Q: What surface of the target does this binder cover?

A: A largely hydrophobic stretch of strands and flanking helices on V-type ATP synthase subunit F from Acholeplasmataceae. The structures and all effects on binding are a prediction model's presumably reasonable guesses, not measurements.

Q: The target sequence is: MKKHDLVAIGHNENVYVFNAIGIESLIASKEELINIINEKVELGAKIFFISQKFSEEVNEIRKTFDSSYPILLMLAMDEDELSVGVKDLAQNVEKATGIKLF

The starting 73-residue minibinder is: PRLPAEELKRRITERLEAALRQDDPEEALREFVEFIFELNGLPDEDEEEQDIEVDAGEALTILFRAVLAARRR

Folding the sequences together gives this model.
Amino acid sequence: MKKHDLVAIGHNENVYVFNAIGIESLIASKEELINIINEKVELGAKIFFISQKFSEEVNEIRKTFDSSYPILLMLAMDEDELSVGVKDLAQNVEKATGIKLF
Amino acid sequence: PRLPAEELKRRITERLEAALRQDDPEEALREFVEFIFELNGLPDEDEEEQDIEVDAGEALTILFRAVLAARRR
């Protein structure tokens, strides 16, 4: 795993959680997103972790690539109410591990 | 070779469980990110592939929240 393979892009400072694990992390606006992604892809980025606040933009940007890379993975980077899917997964994991998550 | 979507979903869930058994939420997140990188070639040819990316994003959300919660202590 090379230094430039992974990039995180968020809408607030919570994105810097990814800095703590060695991933280049940036705050961006909706307007900047496509340019940042294209620039990082040109530099070798393969996987992006992107705030779900950009979901509409990410869905459109994904259409501009016709290869298996870049992979654009969205996650919630807020402490807002979680989706049903996240809550269900958290419950299953708590049952399996005994670890209370939320 | 690509894994069937159901197998990949199960592997994502199992790896999340393994990551969370560690005491350090930053290490848990790091290990899961390494797992995602090693999967290389996530399915991308039909609507079920969107569900796999959603599953990975949900797991990442859980690990991300664990790190945020730890930092507030």

What does F37→V do in the binder's second helix?

A: It is predicted to be tolerated, without gain, so the start remains the working design. F37 rests against target M1, D5, L6 and I47. Valine keeps only M1 and L6, suggesting the full ring is dispensable.

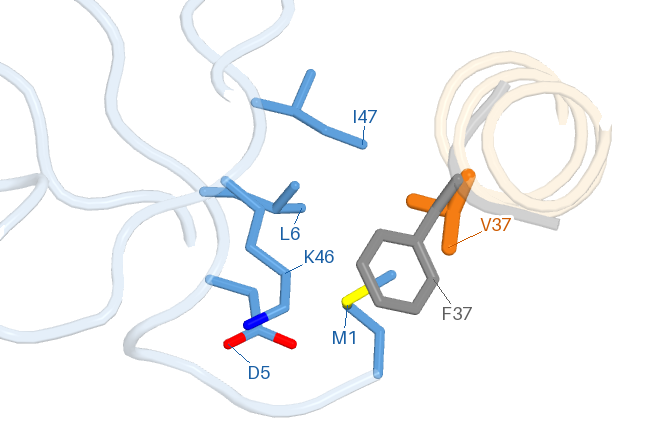
F37→V near target M1, D5, L6 and I47, with the old side chain gray, the new one orange and target residues blue. Only one of the repeated predictions is pictured each time, with dashes for its possible hydrogen bonds; the text counts only contacts that most of the models share.

Q: And N40→W in that helix, with R73→Q at the binder's tail?

A: A predicted gain, and both enter the working design. N40 only grazes target Y69, whereas tryptophan lies against target I71. Position 73 makes no lasting contact either way, so added hydrophobic contact is the likelier cause, though neither substitution is isolated.

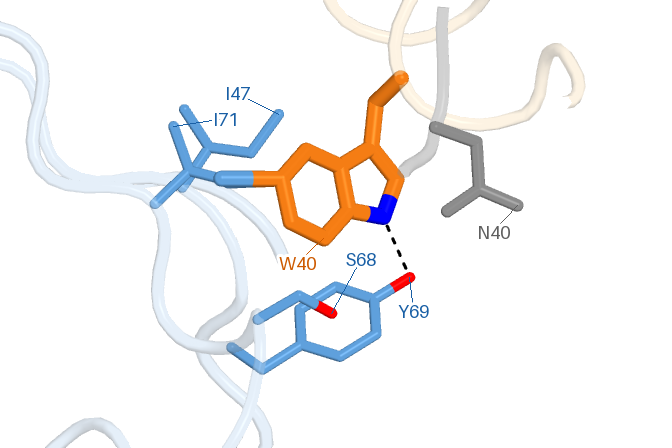
N40→W near target Y69 and I71.

Q: What about I62→K in the third helix?

A: It is predicted to be severely damaging and is dropped. I62 nestles among target V86, L89, A90, L101 and F102, and lysine holds none of them. Binder L16 and E17 also lose contacts. A charge probably cannot settle in so nonpolar a pocket.

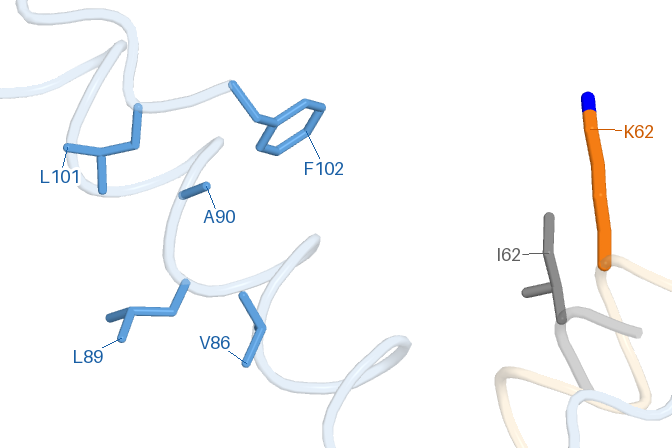
I62→K near target V86, L89, A90, L101 and F102.

Q: How does I36→V with F37→L fare in the second helix?

A: This variant ranks lower and is set aside. Position 36 loses a faint touch on target I47, position 37 trades target D5 for I47, and binder V33 leaves target I21 and I23. The helix may sit differently, but either substitution could be responsible.

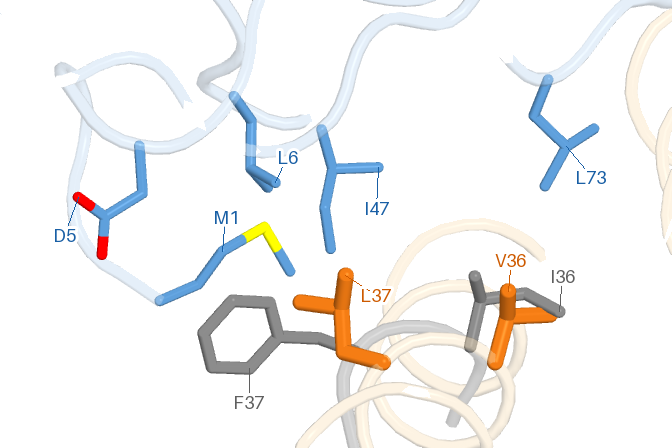
I36→V and F37→L near target M1, D5, L6, I47 and L73.

Q: And G57→M with I62→V in the third helix?

A: The pair is predicted to impair binding and is not kept. Methionine reaches target F49, L73 and L75, where glycine offers little, but valine retains only target L89 and A90. Binder E53 also loses its salt bridge to target R62. An underfilled pocket may outweigh the new contacts.

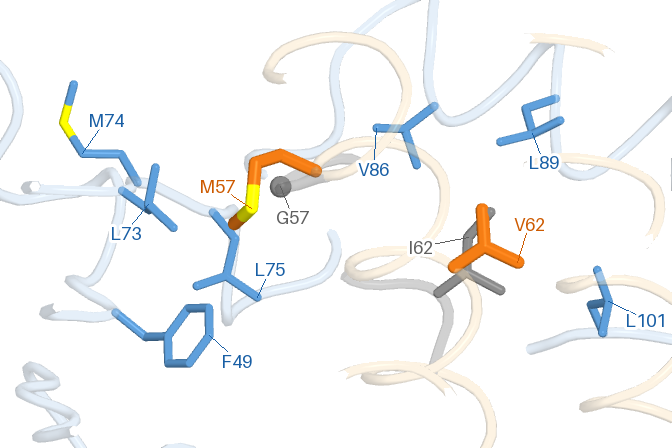
G57→M and I62→V near target F49, L73, L75, V86 and L89.

Q: What does E58→N do in the same helix?

A: The ranking holds steady, and E58 stays. Glutamate lies along target G85 and V86, and asparagine along V86 alone, so the charge seems unimportant.

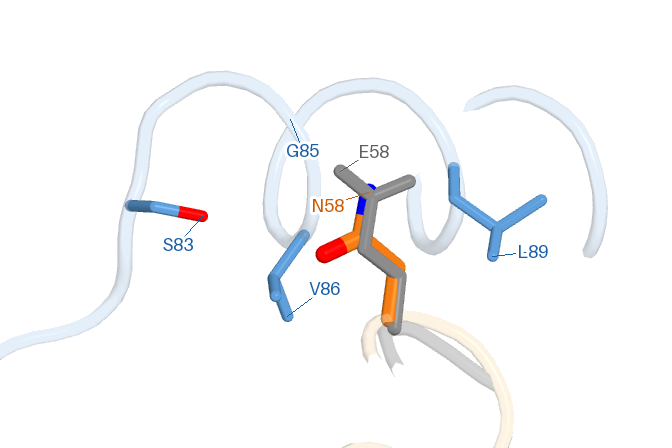
E58→N near target G85 and V86.

Q: And L16→Q in the first helix?

A: A predicted loss, so L16 stays. Leucine leans on target L89 and V93, while glutamine merely brushes L89, and binder E17 and L20 lose contacts too. A polar amide probably suits this greasy helix face poorly.

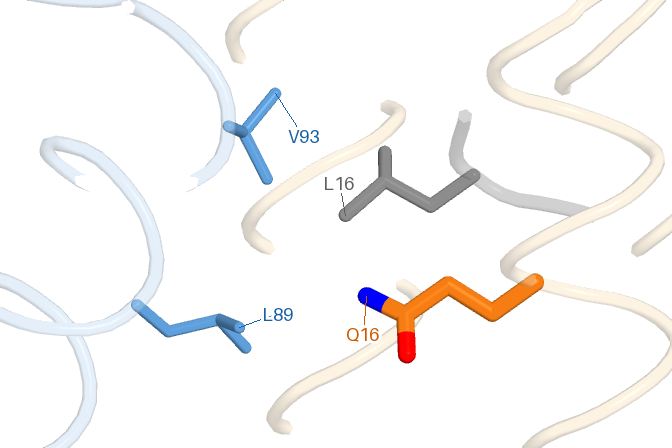
L16→Q near target L89 and V93.

Q: What about L60→F with L68→Q in the third helix?

A: The variant ranks lower and is dropped. Phenylalanine meets target F49, L73 and L75 just as leucine does, and glutamine hydrogen-bonds to target N14 while staying against V17. However, binder V33 loses target I21 and I23. The ring might crowd the neighboring helix, though its effect is not isolated.

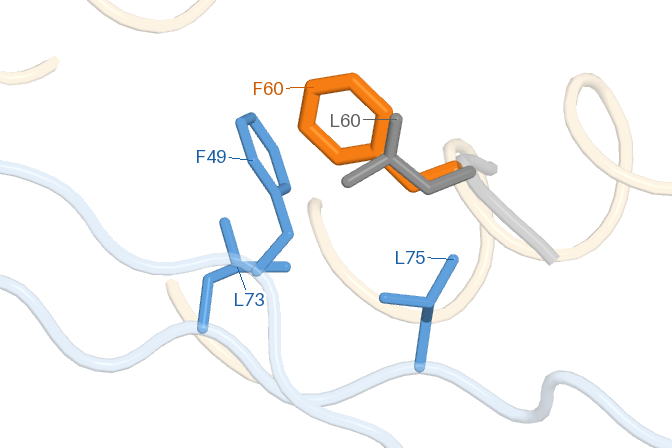
L60→F near target F49, L73 and L75.

Q: And L20→W in the first helix with V67→I in the third?

A: A large predicted loss, and neither is kept. Position 20 keeps target L101 and adds V93 and I99, while position 67 stays on target V17. These contacts do not explain the result.

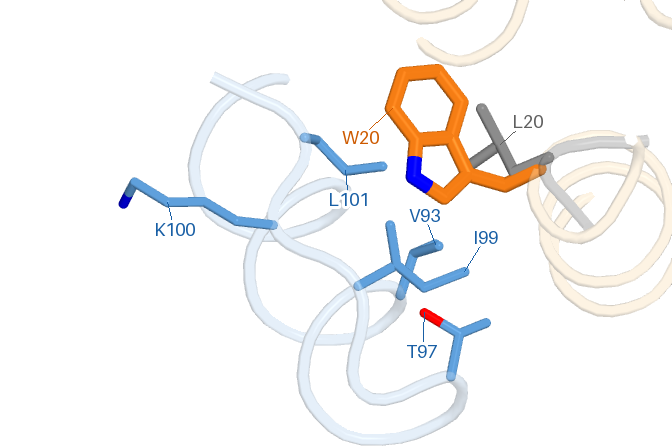
L20→W near target V93, I99 and L101.

Q: What does W40→F do in the second helix?

A: It is predicted to improve binding and joins the working design. Phenylalanine keeps tryptophan's contact with target I71 and adds L73, and its backbone hydrogen-bonds to target Y69. The smaller ring seems to seat better against the strand.

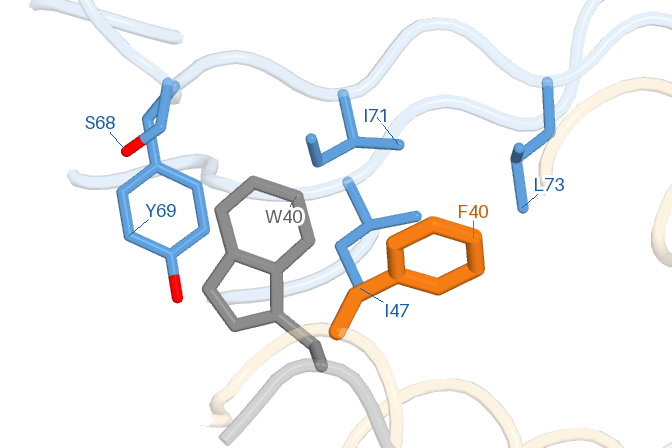
W40→F near target Y69, I71 and L73.

Q: And E26→S with F37→M in that helix?

A: This variant ranks far lower and is discarded. E26 skims target A20 and I21, and serine only I21. Methionine keeps target M1 and L6 but loses D5 and I47. The tolerated valine does the same, so those lost contacts alone do not explain the drop.

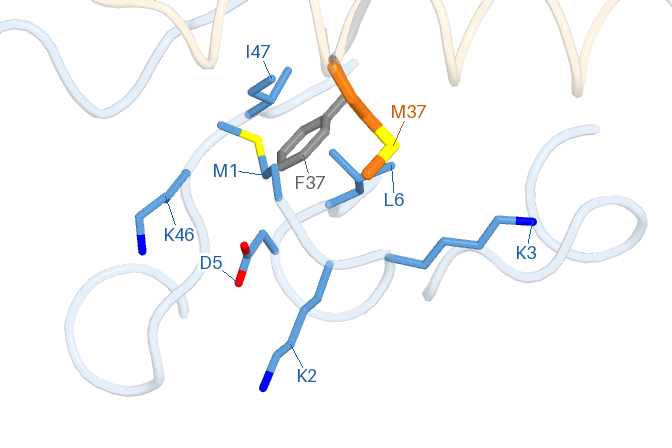
F37→M near target M1, D5, L6 and I47.

Q: What about L60→Y with I62→L in the third helix?

A: Together they are predicted to be severely damaging, and neither is kept. L60 normally sits on target F49 and L75, and I62 on target L89, A90 and L101. The variant cannot be placed reliably, so its contacts are unknown. Either site may be sensitive to shape.

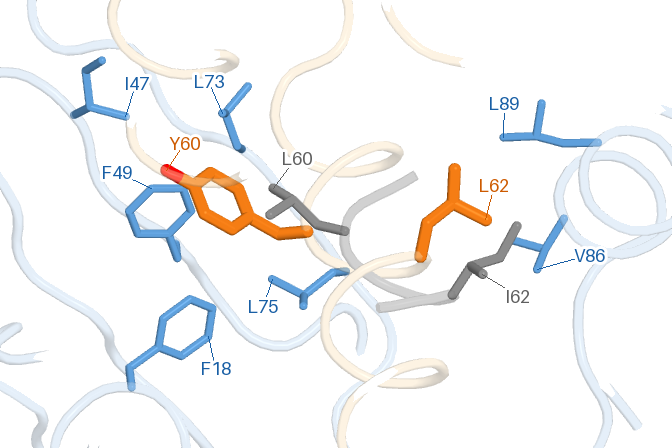
L60→Y and I62→L, with the variant laid onto the earlier design's pose, near target F49, L75, V86 and L89.

Q: And L16→K in the first helix with F64→Y in the third?

A: The predicted loss is large, so both are dropped. Tyrosine keeps the ring's contacts with target N14, V17, F18, L75 and M77 and adds a hydrogen bond to the N14 backbone. Lysine abandons target L89 and V93. That echoes L16→Q and points toward position 16, without clearing tyrosine.

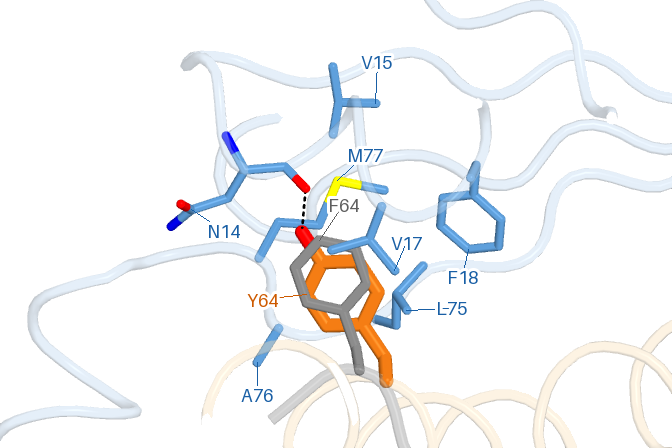
F64→Y near target N14, V17, F18, L75 and M77.

Q: How does L16→W fare with L29→F in the second helix?

A: It ranks far lower, and both leucines stay. L16 covers target L89 and V93, and L29 meets target I21, but the variant has no trustworthy placement to compare. One or both rings may be too bulky.

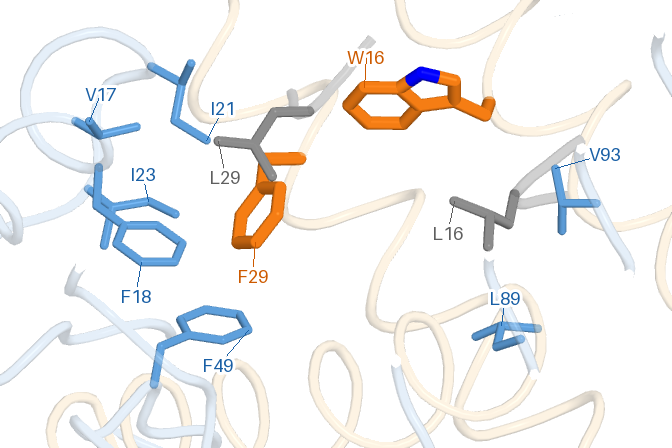
L16→W and L29→F, with the variant laid onto the earlier design's pose, near target I21, L89 and V93.

Q: And E58→F with R72→N in the third helix?

A: They are predicted to be tolerated but are not adopted. Phenylalanine covers target G85 and V86 as glutamate does. Asparagine replaces arginine's salt bridge to target E79 with a hydrogen bond, which may suffice.

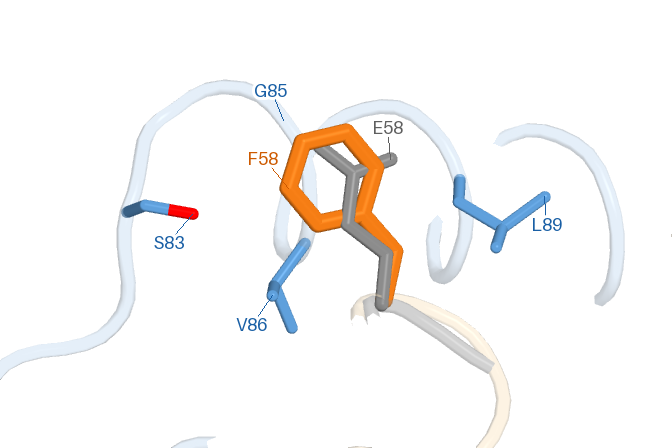
E58→F near target G85 and V86.

Q: What does E53→Q do in that helix?

A: It is predicted to be neutral, leaving the working design unchanged. Glutamine stays on target L73 but gives up I71 and the salt bridge to target R62, so that charge pair seems to add little.

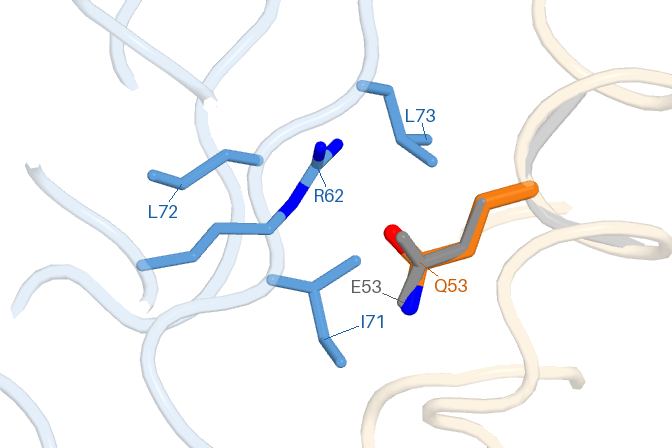
E53→Q near target R62, I71 and L73.

Q: And A69→R, further along?

A: It ranks about level and is not kept. Alanine has no stable contact, while arginine hydrogen-bonds to the backbone of target L101. Restraining a long, flexible side chain may offset that bond.

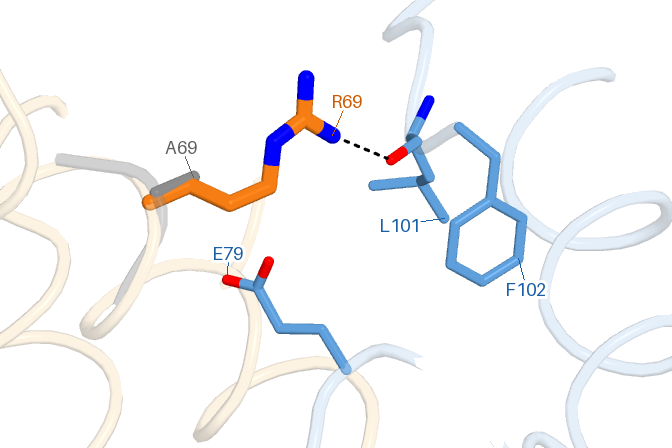
A69→R near target E79, L101 and F102.

Q: What about E17→K in the first helix with R71→N in the third?

A: They are predicted to impair binding greatly and are dropped. Lysine keeps glutamate's contacts with target V93, A96 and T97, but position 71 loses target V17, and binder L68 loses target E79. The charge reversal, the shorter side chain or both could be responsible.

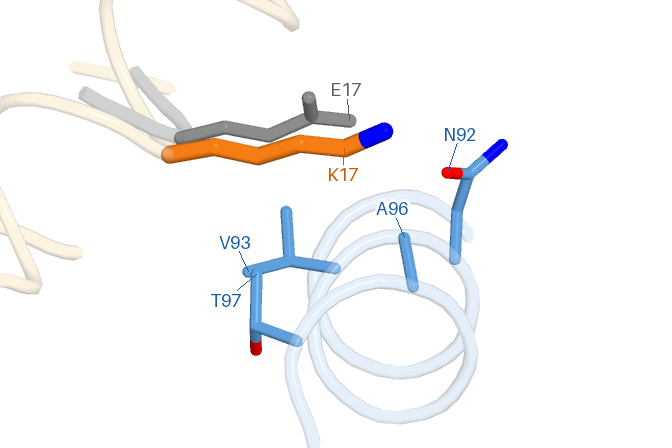
E17→K near target V93, A96 and T97.

Q: And G41→A, in the loop after the second helix, with E53→Q?

A: The pair is predicted to be advantageous and enters the working design. G41 only grazes target Y69, whereas alanine's backbone hydrogen-bonds to it, and binder P43 settles onto target S68, Y69 and I71. Q53 loses the salt bridge but keeps target I71 and L73. Since E53→Q alone is neutral, alanine probably makes the difference by steadying the loop, perhaps with glutamine's help.

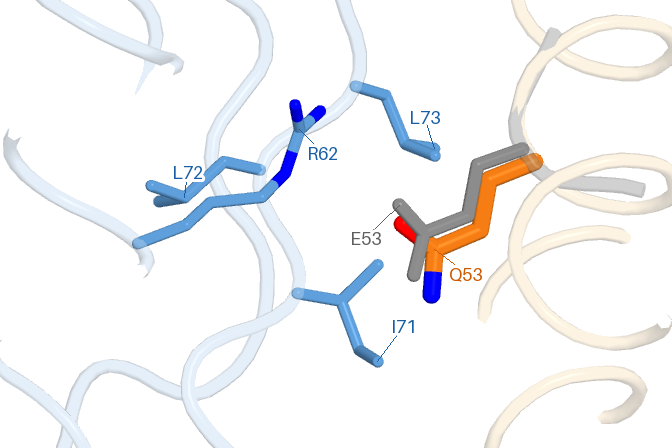
E53→Q near target R62, I71 and L73.

Q: Which design is best overall?

A: The one carrying N40→F, G41→A, E53→Q and R73→Q. It ranks far higher than the start, and its interface is predicted with confidence.

Its sequence is: PRLPAEELKRRITERLEAALRQDDPEEALREFVEFIFELFALPDEDEEEQDIQVDAGEALTILFRAVLAARRQ

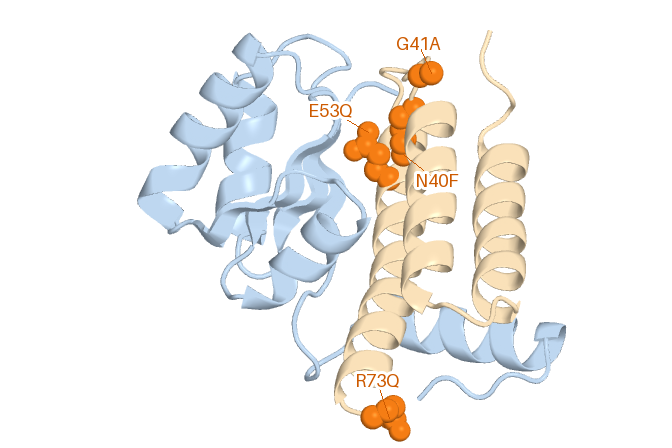
The final complex, with the target pale blue, the binder pale orange and side chains that differ from the start as orange spheres.

Q: So what does this target want from a binder?

A: The predictions favor medium-sized aliphatic side chains against the target helix bearing L89 and V93, especially binder L16 and I62. Binder L60 and F64 cover the patch around target F49, L75 and F18, though their replacements appear only in pairs. Near target Y69, I71 and L73, the favored arrangement is phenylalanine at binder position 40 and alanine at 41, alongside Q53. Binder positions 53, 58, 69 and 72 look more permissive.

The predictions disfavor polar or charged residues at binder positions 16 and 62, and less certainly, aromatic bulk at 16, 20, 29 and 60 or replacing E17 and R71 together. An extra contact or hydrogen bond does not by itself bring a predicted gain.